The starting design is a 64-residue helical minibinder against an ATP-binding protein from Bacteroidota.

Target: MNYSYKIPCRKEKLRDIRGFVKEVLNKHSISEIDVSTLVLAIDEVCANLIIHGHGCNPKDSIELEIKVAGDLRVEFNIIDSVDMFDISAYKEPKIEDVVRKQRKGGIGLILVKRIMDDIQIIKESKKNICRLTKKVELR

Starting binder: SKKKKLMKIIFEIIDELGNKKLREAAKMVKKNPDEKSWKKFRKEISKSGSDHDYLIEVLEKLKK

Binder helices 1 and 4 lie across the target's hydrophobic L40, I107, I110 and L111, with its charged D43, E44 and R114 around the edge. All structures and effects here come from computation, and none is measured experimentally. Each mutant is built on the baseline, the best design so far.

## Mutant 1

E16Q, L17R and Y54S replace a salt bridge to target R114, a leucine against target I110 and R114, and a ring on target R18, V39, L40 and D43. Predicted affinity is lower. The pose shifts, Q16 has no steady partner, and S54 hydrogen-bonds to D43 but loses R18. Lost charge pairing and packing probably both matter.

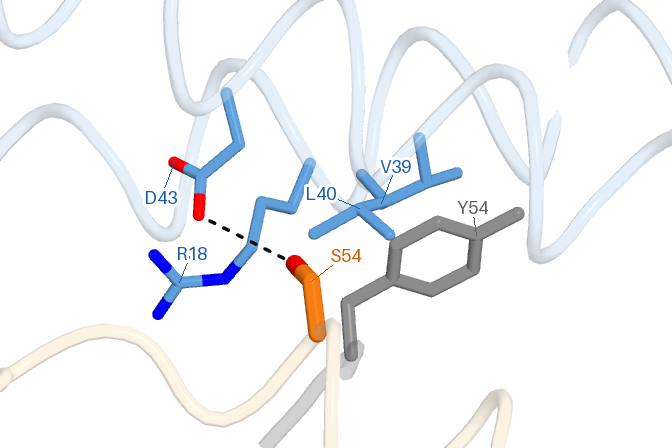
Y54S by target R18, V39, L40 and D43, with the old binder overlaid on the new pose (old side chain gray, new orange, target blue). In every panel, a dashed line is a polar contact in that particular model; the description keeps to bonds found in a majority of the models.

## Mutant 2

L17Y comes with H52D, at a hydrogen bond to target E44, and L55G, at a leucine touching target L40, I107 and L111. The predicted loss is large, with no reliable pose. Glycine plausibly leaves a cavity, while aspartate could repel E44.

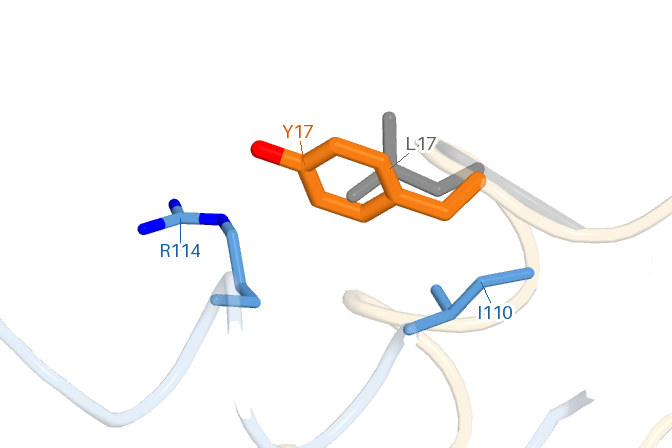
L17Y overlaid on the baseline pose, near target I110 and R114.

## Mutant 3

I10L and L55Y alter two contacts with target L40. D51H and H52S replace hydrogen-bond partners of target N48 and E44, respectively. This is a much poorer predicted binder. No convincing complex emerges, though crowding by Y55 is one possible cause.

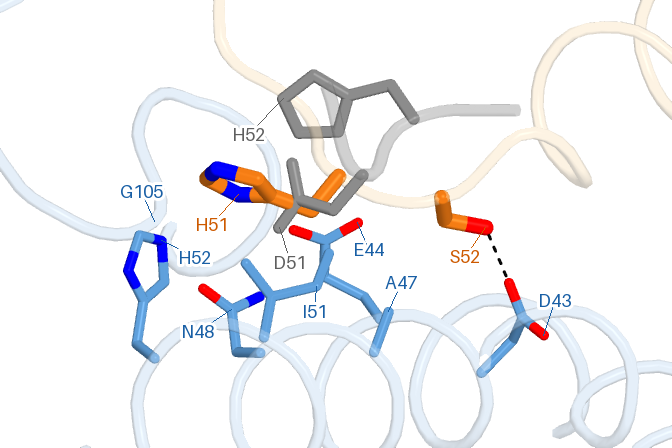
D51H and H52S with target D43, E44, A47, N48, I51, H52 and G105.

## Mutant 4

I13A shortens a residue touching target I110, L111 and R114. D51H replaces an acid near target E44, and H52N a hydrogen bond to it. The set is predicted to strengthen binding and becomes the baseline. Binder H51 packs on target A47 and I51, N52 grazes I107, and binder E12 now pairs with R114. Relieved repulsion and extra room near R114 may both help.

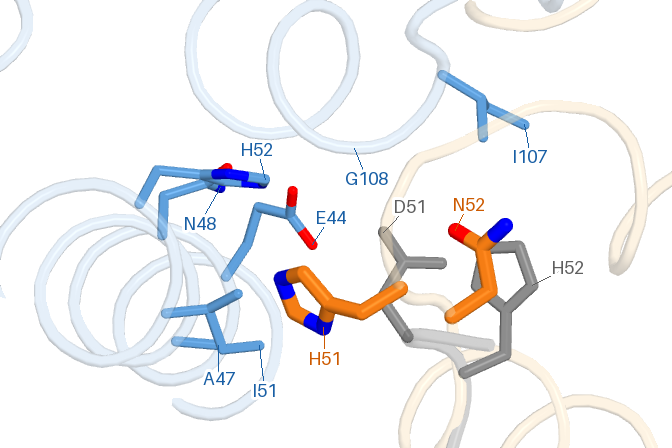
D51H and H52N with target E44, A47, N48, I51, H52, I107 and G108.

## Mutant 5

A13L enlarges the alanine on target I110 and L111, E16R reverses a charge paired with target R114, and Y54T removes the ring over target L40. The result is a predicted loss. In a shifted pose, L13 touches more residues and T54 keeps the ring's partners, but R16 faces R114, suggesting repulsion.

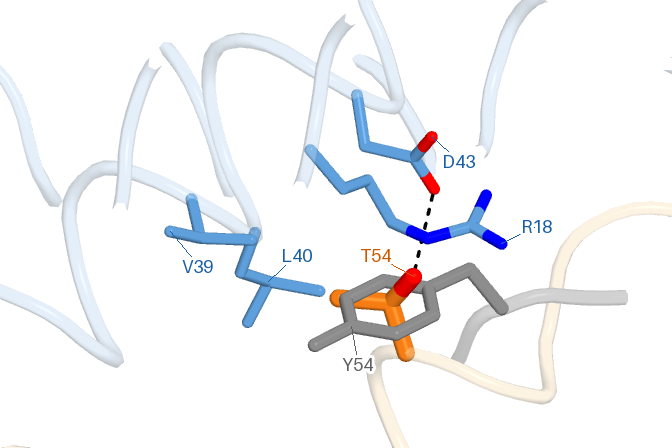
Y54T with target R18, V39, L40 and D43.

## Mutant 6

K5I changes a contact with target I33, while K47R and G49P affect residues without steady partners. Predicted affinity falls. I5 still touches I33, P49 skims target H52 and G106, and binder A13 loses target L111. The contacts offer no clear explanation.

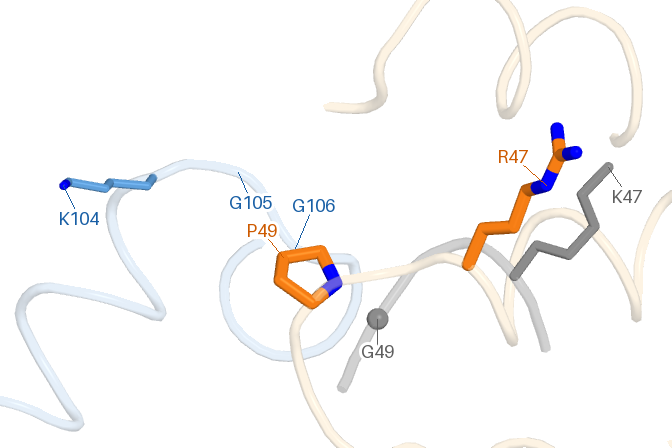
G49P and K47R near target K104, G105 and G106.

## Mutant 7

E16K replaces a partner of target R114, K47P a residue with no steady contact, and S50Y a hydrogen bond to target H52. Together they are predicted to be deleterious. P47 reaches target K104 and G105, but Y50 loses the hydrogen bond and K16 probably repels R114.

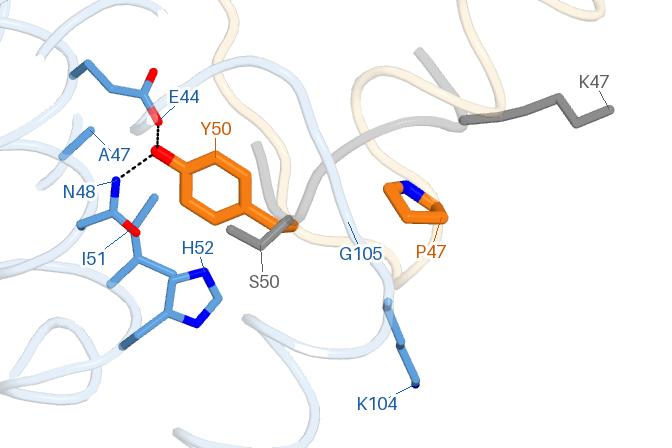
S50Y and K47P with target E44, A47, N48, I51, H52, K104 and G105.

## Mutant 8

E12A and E16M replace both acids paired with target R114, and H51V the histidine on target A47 and I51. Predicted affinity is much lower. V51 loses A47, and although M16 packs on R114, both salt bridges are gone, a likely cost.

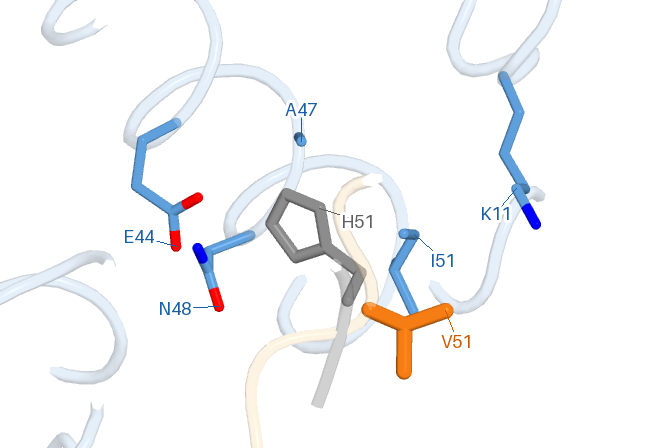
H51V with target K11, E44, A47, N48 and I51.

## Mutant 9

I9L and I45Q change light contacts, including target L111 and I107 respectively, while E12I replaces a salt bridge to target R114. This is predicted to weaken binding greatly. The pose moves and all three new side chains only brush the target. The missing charge is a plausible contributor.

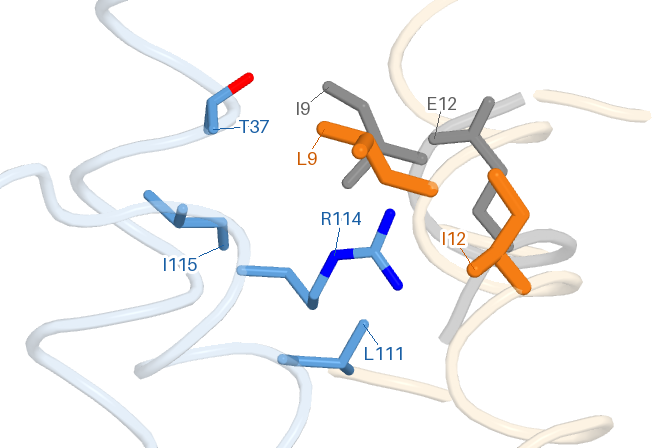
I9L and E12I with target T37, L111, R114 and I115.

## Mutant 10

L17G removes a side chain on target G105, G106, I107 and I110, and S48E lengthens one grazing the first three. I56V and E60K involve no steady contacts. A predicted gain makes this the baseline. G17 keeps only faint contact, while E48 hydrogen-bonds to the G106 backbone. That bond may help, but no replacement is isolated.

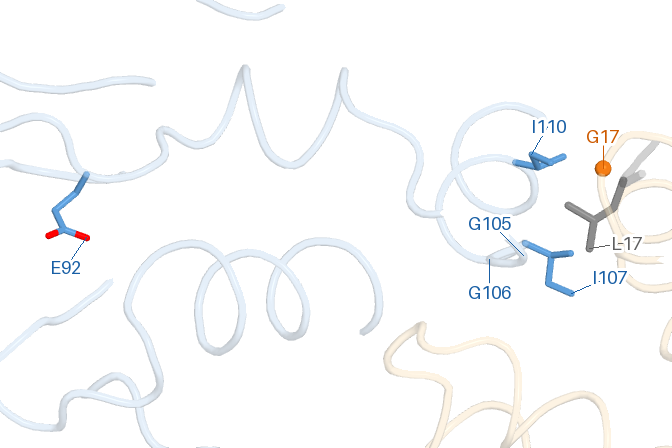
L17G with target E92, G105, G106, I107 and I110.

## Mutant 11

L6V shortens a light contact around target T37, E12D an acid paired with target R114, and L55Q replaces the leucine on target L40 and L111. Predicted affinity drops sharply. V6 packs on T37 and D12 keeps the salt bridge. Q55 hydrogen-bonds to target E44 but loses L111, so a polar group probably suits this hydrophobic patch poorly.

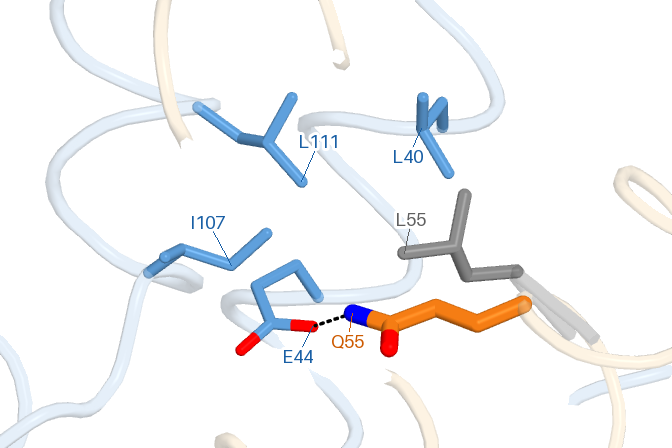
L55Q with target L40, E44, I107 and L111.

## Mutant 12

K2R changes a contact with target E32 and I33, E48T the hydrogen bond to target G106, and Y54M the ring spanning target R18, V39, L40 and D43. A large predicted loss follows. The pose shifts, and R2 pairs with target D34 and E137 but approaches K134. T48 loses the hydrogen bond and M54 loses V39, perhaps lacking tyrosine's breadth.

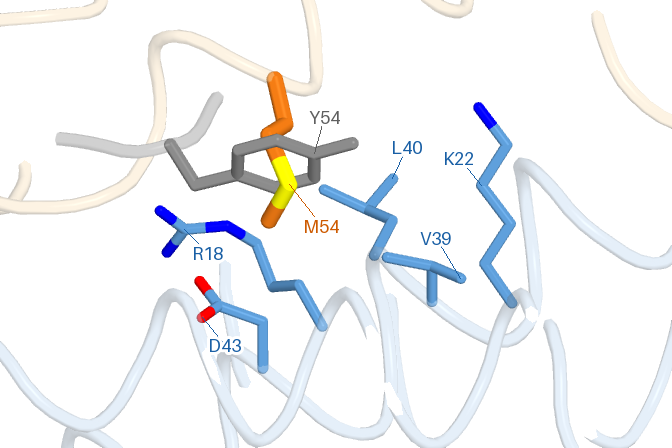
Y54M with target R18, K22, V39, L40 and D43.

## Mutant 13

L6A trims a light contact near target T37, and N19F replaces a loop residue with no steady partner. E48L and Y54L alter contacts with target G106 and the L40 area. The combination is predicted to be strongly deleterious. Without a dependable pose, the missing ring and hydrogen bond are only suspects.

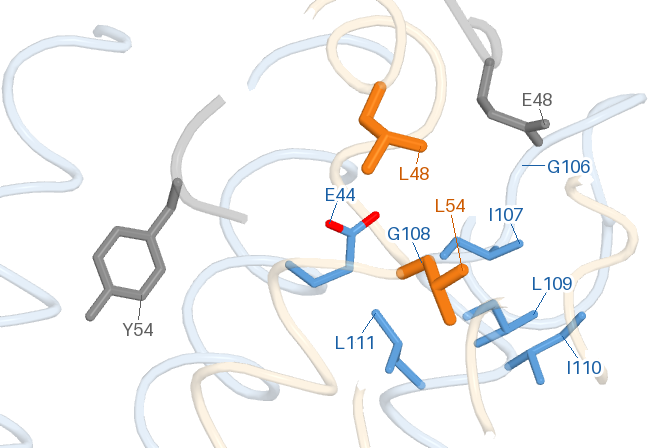
Y54L and E48L overlaid on the baseline pose, with target E44, G106, I107, G108, L109, I110 and L111.

## Mutant 14

K5I, E12Q, I14N and H51L replace residues touching target I33, R114, I107 and N48, respectively. Predicted affinity is far lower, and the binder cannot be placed confidently. Neutralizing E12 and putting a polar group beside I107 could both hurt.

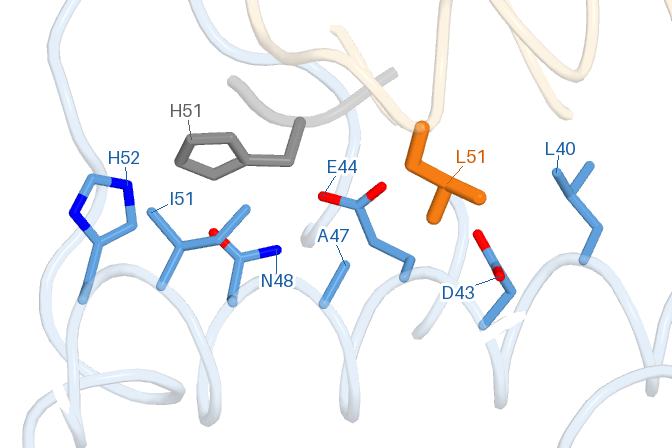
H51L overlaid on the baseline pose, with target L40, D43, E44, A47, N48, I51 and H52.

## Mutant 15

E12Q and I14N again alter contacts with target R114 and I107, now alongside A13I and L55M, both at residues on target L111. This too is a far poorer predicted binder, with no trustworthy pose. The shared pair is suspicious, though added bulk at binder position 13 may contribute.

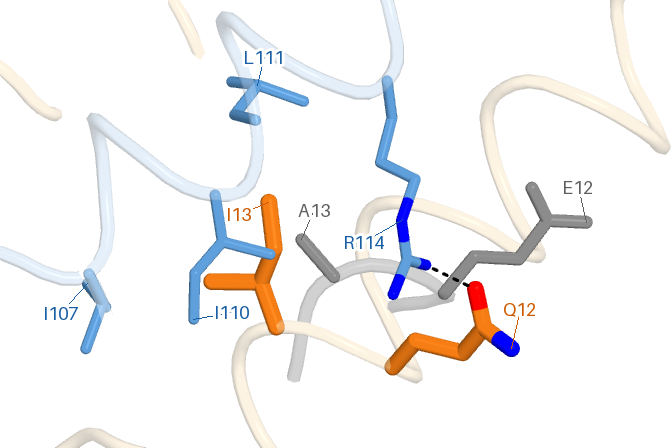
A13I and E12Q with target I107, I110, L111 and R114.

## Mutant 16

E12L and E16K replace both salt bridges to target R114, and H51F the histidine on target N48. The predicted loss is severe. F51 moves to target E44 and G108, and binder E48 loses target G106. L12 still touches R114, but packing seemingly cannot offset a lost acid and a repelling lysine.

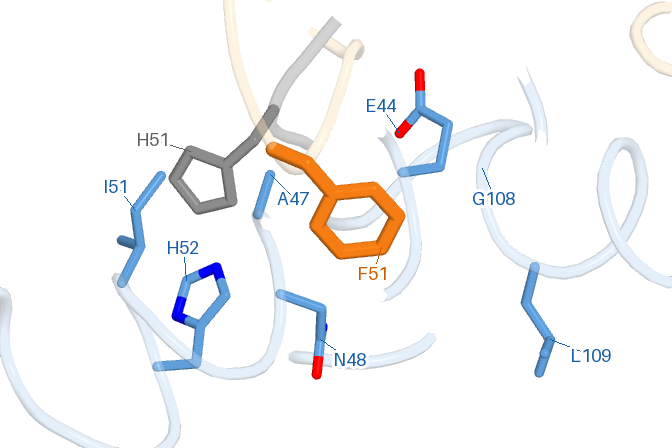
H51F with target E44, A47, N48, I51, H52, G108 and L109.

## Mutant 17

L22I changes a contact with target I107, while W38F and K63M have no steady target partners to lose. The set is predicted to be beneficial and is kept. I22 stays on I107, binder K2 gains salt bridges to target D34 and E137, and E48 loses its hydrogen bond. The effect may be indirect, since the replaced positions gain no contacts.

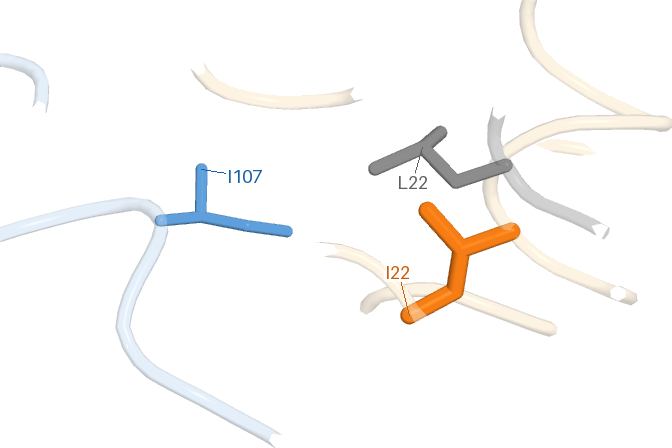
L22I beside target I107.

## What the target wants

Mutant 17 is the best design. It carries the replacements from mutants 4, 10 and 17, and its predicted affinity is far higher than the start's, with a confidently modelled interface.

Final binder: SKKKKLMKIIFEAIDEGGNKKIREAAKMVKKNPDEKSFKKFRKEISKEGSHNDYLVEVLKKLMK

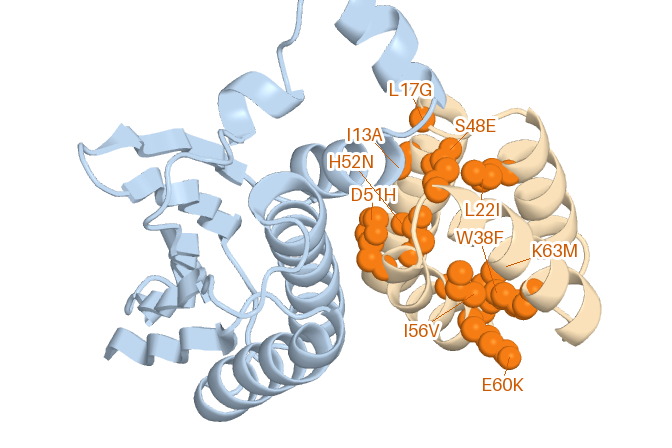
The final complex, target pale blue and binder pale orange, with changed side chains as orange spheres.

The predictions favor hydrophobic binder residues over target L40, I107, I110 and L111: I10, I14, I22, L55 and a small A13. They also favor the broad Y54 ring across target R18, V39, L40 and D43, and acids at binder positions 12 and 16 for target R114. At the edges, binder H51 fits against target A47 and I51, and K2 meets target D34 and E137.

They disfavor positive or uncharged replacements for those two acids, polar residues at binder positions 14 and 55, loss of the Y54 ring, and an acid facing target E44. Because every mutant combines several replacements, these preferences are inferred from patterns rather than established one residue at a time.